An arginine on a helix of the target lies where the heavy and light chains of an antibody Fv meet, with loops from both reaching toward it. The target is a TonB C-terminal domain-containing protein from Mucilaginibacter. However plausible they look, the structures and binding effects described here are all computed, not measured.

Target sequence: MKRIIFIIALISLYSCAFAQKKDAGTKAQPKRELPAPFKGGIDTLFQFFKDNLTVSPQIIKAKATGLAMFKLTVDSKGMITSIVVYYADDYLLTQPAIDALRRTNGKWVIPSEVSSYDFIVQFSFNYKPDTSIRPAALKAILDYYQHHSPINATDQVPLNYATLLPTIIVNYE

Starting design: VH: QVQLQESGPGLVKPSQTLSLTCSFSGFSLSKGLEGVGWIRQPSGKGLEWLAHIYIYDYKNYNPSLKSRLTISKDTSKNQVSLKITSVTAADTAVYFCAHVILTKSGFRYWGQGTLVTVSS VL: DIQMTQSTSSLSASVGDRVTITCRASQSIIGLVNWYQQKPGKAVKLLIYYASRLQSGVPSRFSGSGSGTDYTLTISSLQQEDFATYFCQQYFSYSWTFGQGTKLEIK

A model of the two together, with the target as the first chain:
Amino acid sequence: MKRIIFIIALISLYSCAFAQKKDAGTKAQPKRELPAPFKGGIDTLFQFFKDNLTVSPQIIKAKATGLAMFKLTVDSKGMITSIVVYYADDYLLTQPAIDALRRTNGKWVIPSEVSSYDFIVQFSFNYKPDTSIRPAALKAILDYYQHHSPINATDQVPLNYATLLPTIIVNYE
Amino acid sequence: QVQLQESGPGLVKPSQTLSLTCSFSGFSLSKGLEGVGWIRQPSGKGLEWLAHIYIYDYKNYNPSLKSRLTISKDTSKNQVSLKITSVTAADTAVYFCAHVILTKSGFRYWGQGTLVTVSS
Amino acid sequence: DIQMTQSTSSLSASVGDRVTITCRASQSIIGLVNWYQQKPGKAVKLLIYYASRLQSGVPSRFSGSGSGTDYTLTISSLQQEDFATYFCQQYFSYSWTFGQGTKLEIK
Repeated sequence: MKRIIFIIALISLYSCAFAQKKDAGTKAQPKRELPAPFKGGIDTLFQFFKDNLTVSPQIIKAKATGLAMFKLTVDSKGMITSIVVYYADDYLLTQPAIDALRRTNGKWVIPSEVSSYDFIVQFSFNYKPDTSIRPAALKAILDYYQHHSPINATDQVPLNYATLLPTIIVNYE
Repeated sequence: QVQLQESGPGLVKPSQTLSLTCSFSGFSLSKGLEGVGWIRQPSGKGLEWLAHIYIYDYKNYNPSLKSRLTISKDTSKNQVSLKITSVTAADTAVYFCAHVILTKSGFRYWGQGTLVTVSS
Repeated sequence: DIQMTQSTSSLSASVGDRVTITCRASQSIIGLVNWYQQKPGKAVKLLIYYASRLQSGVPSRFSGSGSGTDYTLTISSLQQEDFATYFCQQYFSYSWTFGQGTKLEIK
């Protein structure tokens, strides 16, 4: 699945370009090297979220833990045109992630043969307390899962062709 | 057809609590990523964001006013309420509620506004 | 807080004119700007989001542009119904702030 997802993402670039026959009619062959999807590369992307994602007081109080998954649509100027929540273990996780995603505006790079492109961005929020309180932290995490409010996106759209990015890890105390 | 309407007391004495209600239709706080925000405008001045609330009680407050603000919702009545404690003449303004979607962050549809005057 | 400055508080123009309203942020906000229209007795209307994206139902004579700290709203051919006050708003920070407004008046 993971290898297939990466291959599918590259194939989806070609299929998207092929499906956009009006704009990419002369693009019969794929690019040999795909551009890094974020200006400065993947390490810059990770550092960006470390610097720009602020875990909310509501998350810290609840010790909220889990995944938040988004589809990010970007235009040829690297500008965000859409953010869709596909899944979140808790609604609380979505706002800091969306705020951080919006701050990536203008920093994306898409294949030159398309006018719009999709990225799948997933955040993993992890409560990581001091090791001296680890048993209480485990209990708090278990209590959170018993009482949290999971969300299903109301506007889920089947994935066509999109690039799956590595998961953004958000550790907090 | 999204519609919002504010209701409030019109006149409030200093040091009292101002309570406002936003009644809305055309969307729900029981599903999706919908929210309601509050914005105010003192006479002849600009707009000031106060707070917003989304489904599952996710809420944010203007930091300069946070200690005096409480936002809450009643999903079954399609209502959102805002309370401002310890009001002064500086809280005299037209108060608006507005529709917002978590993924877009724009106040898409606004109510007509309700004037609240703080006076002795 | 990020200050949004609309240096022009009032602007006079005639129907048919091209009008440009400017907004400056106290730091780079990377295009996270909305534009609103306010008329007396009417609900405030969102015109532009993400600095340049037209809200559904807004006439195409409205457009937005800018980057970094400097943003503009343009009305390409002013209509009678466009006389109003226009506000910019940033949502880059968690503390959302508005410009002071620019009132567009009949010349």

Antibody residues carry the prefix H: or L: and are numbered sequentially along each chain; target residues have no prefix. Each candidate is made from the current lead, initially the starting design, and compared with it.

## Candidate 1: L:Tyr94

If we introduce serine in place of L:Tyr94, what we see is steady predicted binding. In CDR-L3, the tyrosine rests against Asp99, whereas serine only grazes Arg103. Elsewhere, H:Tyr56 and H:Tyr58 gain hydrogen bonds to Ser149 and Asp99 respectively, while heavy-chain packing on Val85 and Ile83 is lost. These shifts may offset one another, and the tyrosine stays.

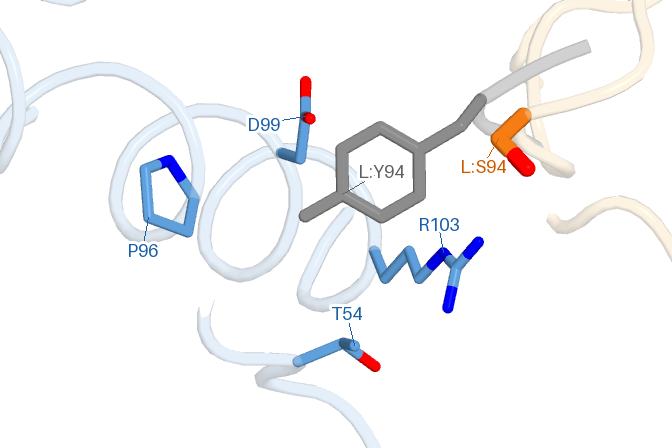
Serine (orange, new) in place of L:Tyr94 (gray, old), with target residues Thr54, Pro96, Asp99 and Arg103 in blue. These views use one predicted model apiece and draw its polar contacts as dashes; the discussion ignores those that don't recur across predictions.

## Candidate 2: L:Leu32

Isoleucine in place of L:Leu32 is a predicted loss for binding. This CDR-L1 leucine lies against Arg102, the arginine between the chains. The candidate cannot be placed reliably, so its contacts are unknown. Because the two side chains are isomers, shape is the likely issue: isoleucine branches closer to the backbone.

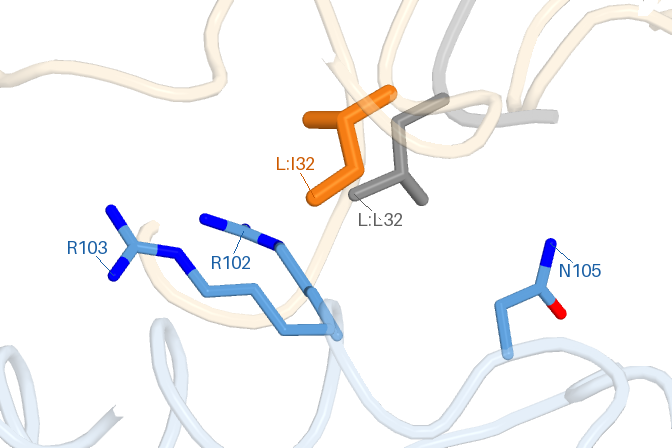
Isoleucine in place of L:Leu32, near the target's Arg102, Arg103 and Asn105.

## Candidate 3: H:Ser105

Judged against the current lead, glutamate in place of H:Ser105 confers diminished predicted binding. The serine, in CDR-H3, hydrogen-bonds to Arg102. Glutamate could in principle form a salt bridge there, but no dependable structure emerges to support one. Its longer side chain may not fit where the small hydroxyl does.

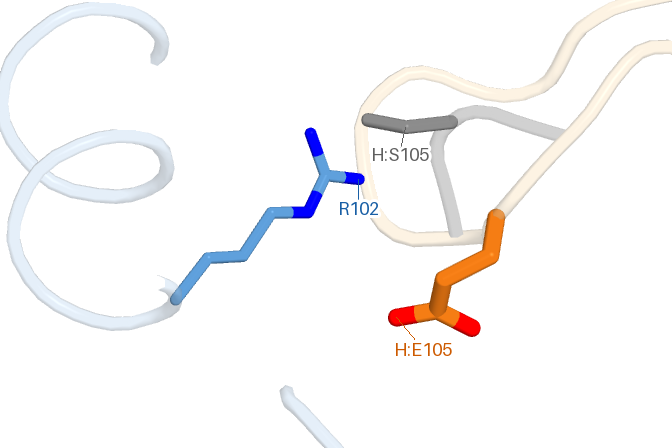
Glutamate in place of H:Ser105, beside the target's Arg102.

## Candidate 4: H:Leu102

If we introduce tyrosine in place of H:Leu102, the prediction is much looser binding. From CDR-H3, leucine nestles against Tyr91, Gln95 and Ile98 on the target. The new binding geometry is uncertain, but a long, rigid ring with a polar tip plausibly overfills a space suited to a compact aliphatic group.

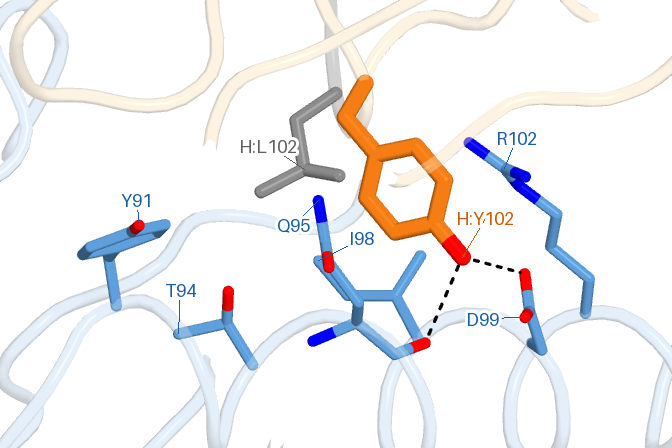
Tyrosine in place of H:Leu102, among target residues including Tyr91, Gln95 and Ile98.

## Candidate 5: H:Asn60

Serine in place of H:Asn60 is a large loss for computed binding. This CDR-H2 asparagine only brushes Gln58, and the candidate has no trustworthy pose, so the contacts do not explain the result. Asparagine might help hold the antibody's own loop in shape.

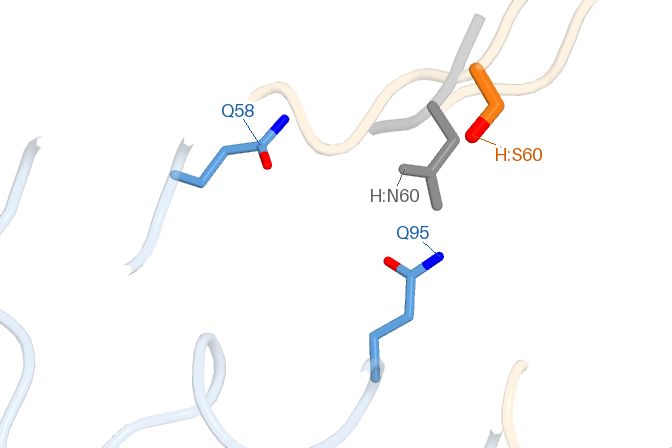
Serine in place of H:Asn60, with the target's Gln58 and Gln95.

## Candidate 6: L:Leu32

Against the current lead, glutamine in place of L:Leu32 confers greatly diminished predicted binding. Leucine offers Arg102 a nonpolar surface, which is useful because arginine has a hydrocarbon stem beneath its charged tip. Where glutamine would sit is unresolved; flexible and polar, it probably reproduces leucine's fit even less well than isoleucine does.

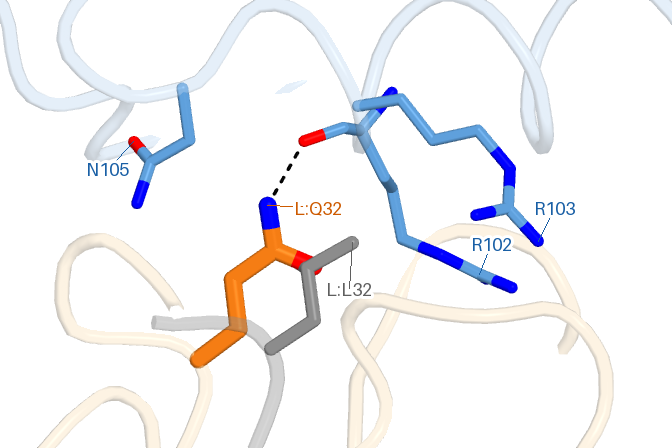
Glutamine in place of L:Leu32, near the target's Arg102, Arg103 and Asn105.

## Candidate 7: H:Ser105

With arginine in place of H:Ser105, we see far looser modelled binding. No reliable complex shows what becomes of serine's hydrogen bond to Arg102. Repulsion between the arginines may contribute, but since glutamate also fares poorly, limited room is the simpler explanation for both.

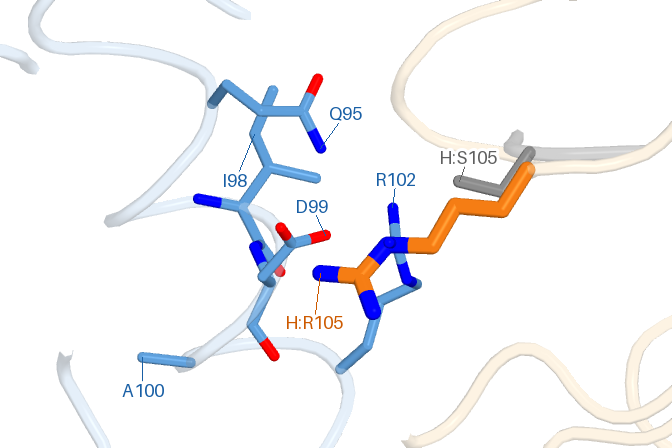
Arginine in place of H:Ser105, laid onto the earlier design's pose, with the target's Ile98, Asp99 and Arg102.

## Candidate 8: H:Tyr58

Glutamate in place of H:Tyr58 is predicted to be a major loss for binding. The CDR-H2 ring leans on the target's Tyr91 and Gln95. Although the candidate's placement is doubtful, the mutation removes a broad packing surface and may bring a negative charge uncomfortably close to Asp99.

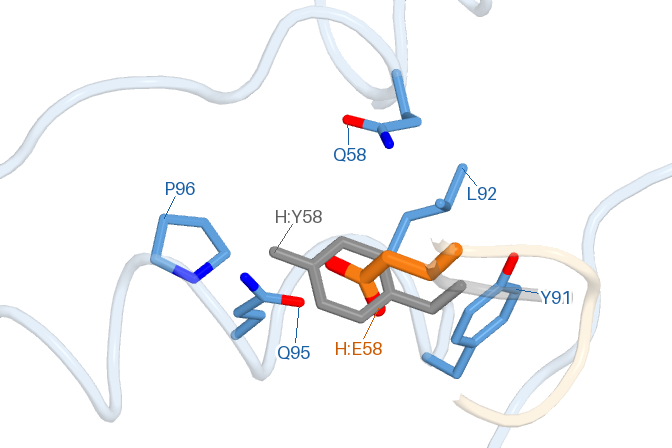
Glutamate in place of H:Tyr58, with target residues including Gln58, Tyr91 and Gln95.

## Candidate 9: L:Phe92

Compared with the current lead, aspartate in place of L:Phe92 confers sharply diminished computed binding. This CDR-L3 residue holds Arg103 through both packing and a backbone hydrogen bond. Aspartate's contacts cannot be assigned with confidence, but an opposite charge appears to be a poor substitute for a flat ring against this arginine. The starting design remains the current lead.

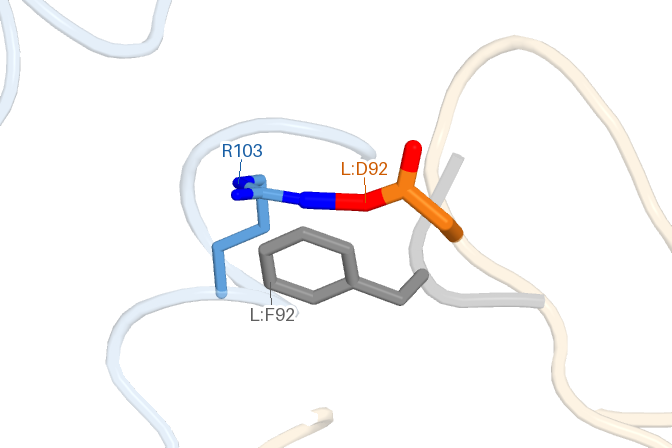
Aspartate in place of L:Phe92, beside the target's Arg103.

## Candidate 10: H:Ile55

If we introduce proline in place of H:Ile55, what we see is tighter predicted binding. Both side chains meet the target's Tyr91 from CDR-H2, and across the interface L:Tyr50 gains contact with Asn105. The local contacts explain little, though proline restricts backbone rotation and may steady the loop in a suitable shape. This candidate becomes the current lead.

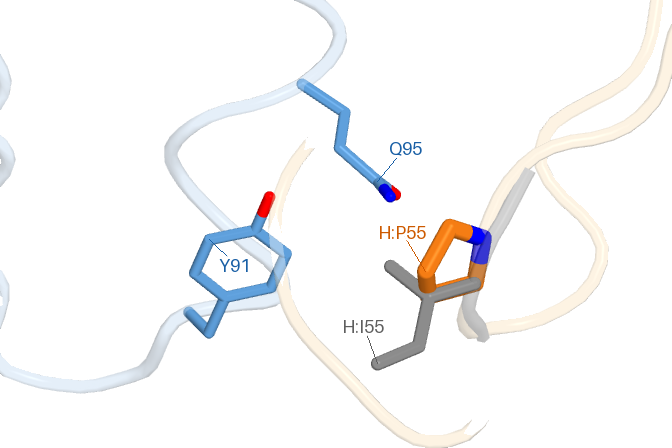
Proline in place of H:Ile55, with the old binder laid onto the new pose, near the target's Tyr91 and Gln95.

## Candidate 11: L:Ile30

Asparagine in place of L:Ile30 is a predicted gain for binding. In CDR-L1, isoleucine sits against Arg103 and Asn105, with its backbone hydrogen-bonded to the latter. Asparagine keeps that bond and trades the packing for a hydrogen bond to the backbone of Arg103. An amide seems to suit the end of this helix, where backbone groups are often available as partners. The mutation is carried forward alongside H:Pro55.

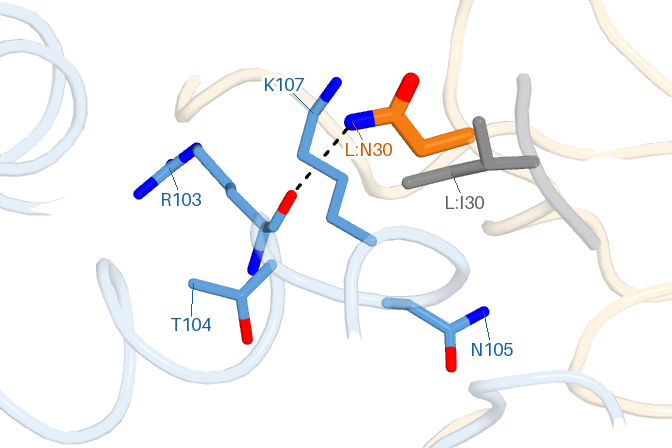
Asparagine in place of L:Ile30, with the target's Arg103, Thr104, Asn105 and Lys107.

## Candidate 12: H:Leu33

Judged against the current lead, isoleucine in place of H:Leu33 confers essentially no change in modelled binding. The CDR-H1 leucine presses on the target's Tyr91 and Ile98; isoleucine merely skims Tyr91, Ile151, Thr154 and Asp155. Packing also lapses from H:Tyr58 to Asp99 and from L:Tyr94 to Asp99 and Arg103. The contacts do not explain why this costs so little. Leucine is retained.

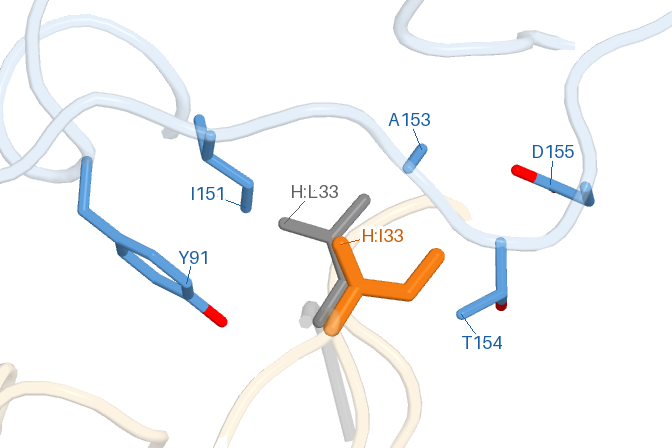
Isoleucine in place of H:Leu33, with the old binder laid onto the new pose, near the target's Tyr91, Ile151, Thr154 and Asp155.

## Candidate 13: L:Tyr91

If we put serine in place of L:Tyr91, computed binding tightens. The bulky CDR-L3 tyrosine hardly reaches Arg102, whereas serine's backbone hydrogen-bonds to it, suggesting that a smaller side chain lets the loop settle closer. L:Tyr94 also gains a hydrogen bond to the backbone of Asn52 while leaving Asp99. L:Tyr50 loses contact with Asn105, and a salt bridge from L:Arg53 to Asp75 disappears. The serine joins the current lead.

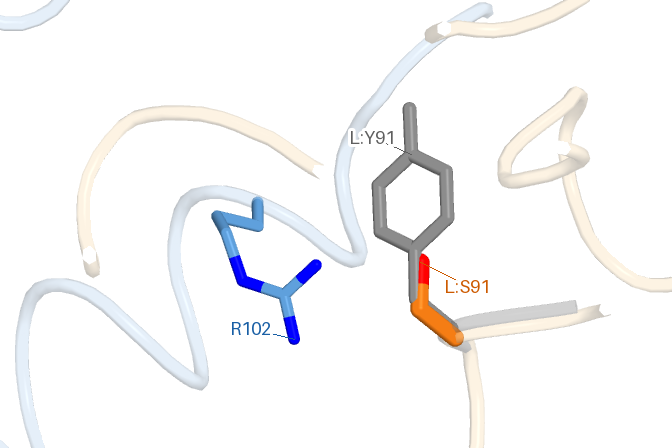
Serine in place of L:Tyr91, beside the target's Arg102.

## Candidate 14: L:Leu32

Phenylalanine in place of L:Leu32 is a large predicted loss for binding. Leucine now lies along both Arg102 and Arg103. The ring keeps those partners and adds Asn105, while L:Tyr94 loses its packing against Thr54. Touching more residues need not mean fitting better: taken with isoleucine and glutamine, this result suggests a space matched to leucine's particular shape.

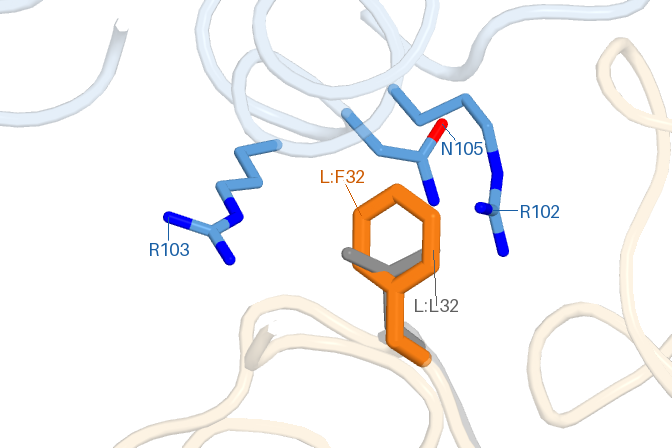
Phenylalanine in place of L:Leu32, near the target's Arg102, Arg103 and Asn105.

## Candidate 15: H:Tyr56

Relative to the current lead, phenylalanine in place of H:Tyr56 confers no appreciable change in predicted binding. Either CDR-H2 ring covers the target's Tyr91 and Leu92, although the candidate loses the contact between L:Tyr94 and Thr54. The hydroxyl appears dispensable, but removing it brings no clear benefit, and tyrosine stays.

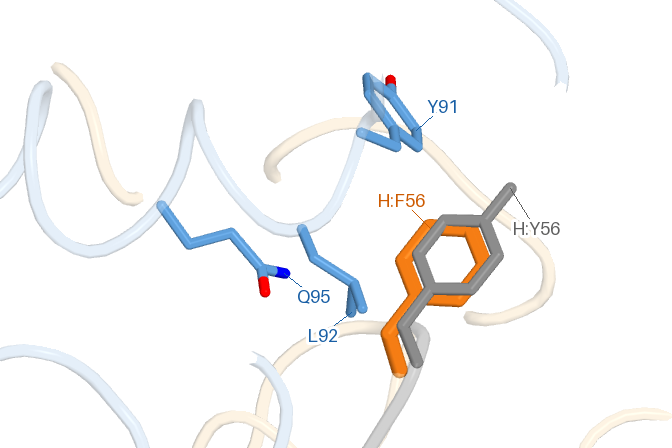
Phenylalanine in place of H:Tyr56, with the target's Tyr91, Leu92 and Gln95.

## Candidate 16: H:Tyr58

If we introduce asparagine in place of H:Tyr58, we see looser predicted binding. In the current lead, tyrosine spans Ser56, Gln95 and Asp99 and hydrogen-bonds to Asp99. Asparagine offers only a hydrogen bond to Gln95.

Elsewhere, the bonds from H:Pro55 to Gln95 and from L:Tyr94 to Asn52 vanish, as does the packing of H:Leu33 on Ile98. New interactions with Ser149, Asp75 and Arg102 apparently do not compensate. As with glutamate, the missing ring is a likely cause.

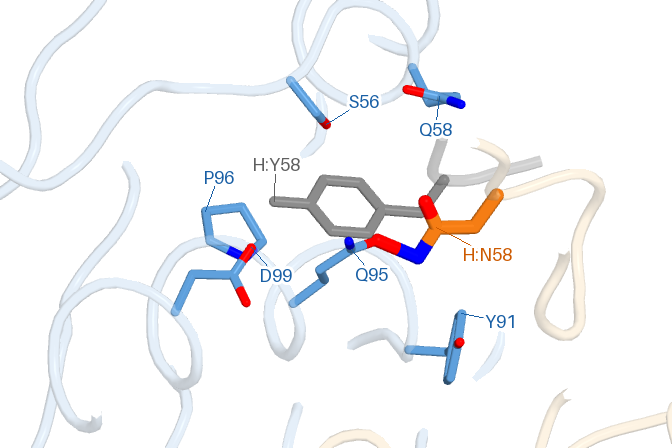
Asparagine in place of H:Tyr58, among target residues including Ser56, Gln95 and Asp99.

## Candidate 17: H:Leu102

Isoleucine in place of H:Leu102 is predicted to be binding-neutral. It preserves leucine's contacts with Gln95 and Ile98 and adds Asp99, while H:Leu33 loses its hold on Ile98. Set beside the tyrosine result, this suggests that the position accepts a medium-sized aliphatic group with either branching pattern. The current lead is unchanged.

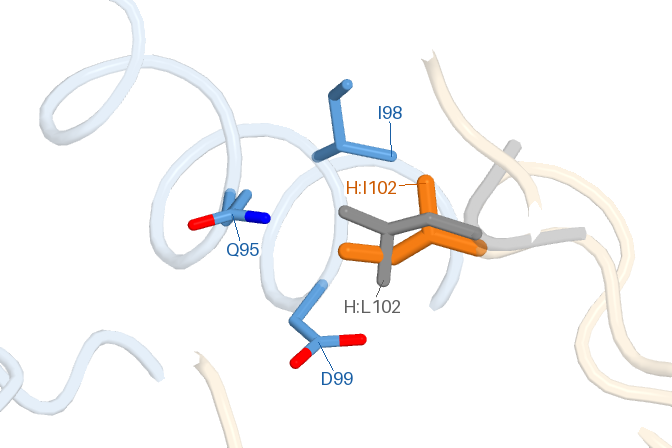
Isoleucine in place of H:Leu102, with the target's Gln95, Ile98 and Asp99.

## What this target wants

The best design overall is candidate 13, which combines proline in place of H:Ile55, asparagine in place of L:Ile30 and serine in place of L:Tyr91. Its predicted binding is far better than that of the starting design, and its interface is modelled with confidence.

Final design: VH: QVQLQESGPGLVKPSQTLSLTCSFSGFSLSKGLEGVGWIRQPSGKGLEWLAHIYPYDYKNYNPSLKSRLTISKDTSKNQVSLKITSVTAADTAVYFCAHVILTKSGFRYWGQGTLVTVSS VL: DIQMTQSTSSLSASVGDRVTITCRASQSINGLVNWYQQKPGKAVKLLIYYASRLQSGVPSRFSGSGSGTDYTLTISSLQQEDFATYFCQQSFSYSWTFGQGTKLEIK

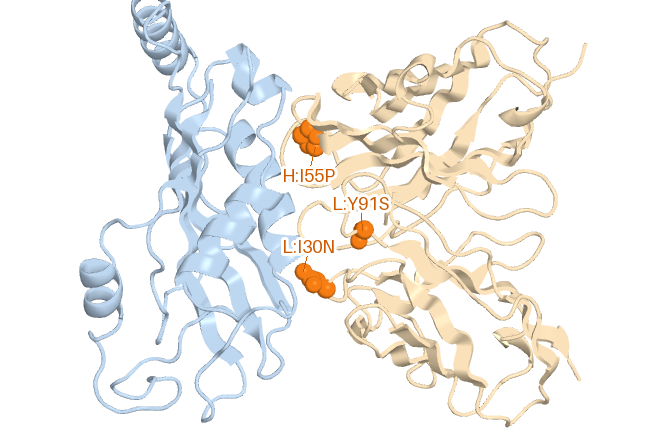
The whole final complex, with the target in pale blue, the binder in pale orange and the side chains that differ from the start as orange spheres.

Around Arg102, Arg103 and Asn105, the predictions favor well-fitted packing and hydrogen bonds involving the backbone. L:Leu32 and L:Phe92 supply the nonpolar surfaces, L:Asn30 provides an amide for the helix end, and the small L:Ser91 bonds to Arg102 through its main chain. Serine is also preferred at H:105 over long side chains of either charge.

Along the target's stretch from Tyr91 to Asp99, they favor tyrosine at H:58, either tyrosine or phenylalanine at H:56, leucine or isoleucine at H:102, and proline at H:55. Positions H:33 and L:94 each tolerate the alternative tried.

The predictions argue against adding bulk at L:32 or H:102, giving up the ring at H:58, or assuming that a lightly touching residue such as H:Asn60 is free to change. They also discourage placing acids at H:105 or L:92 simply because an arginine is nearby: at these positions, fit appears to matter more than opposite charge.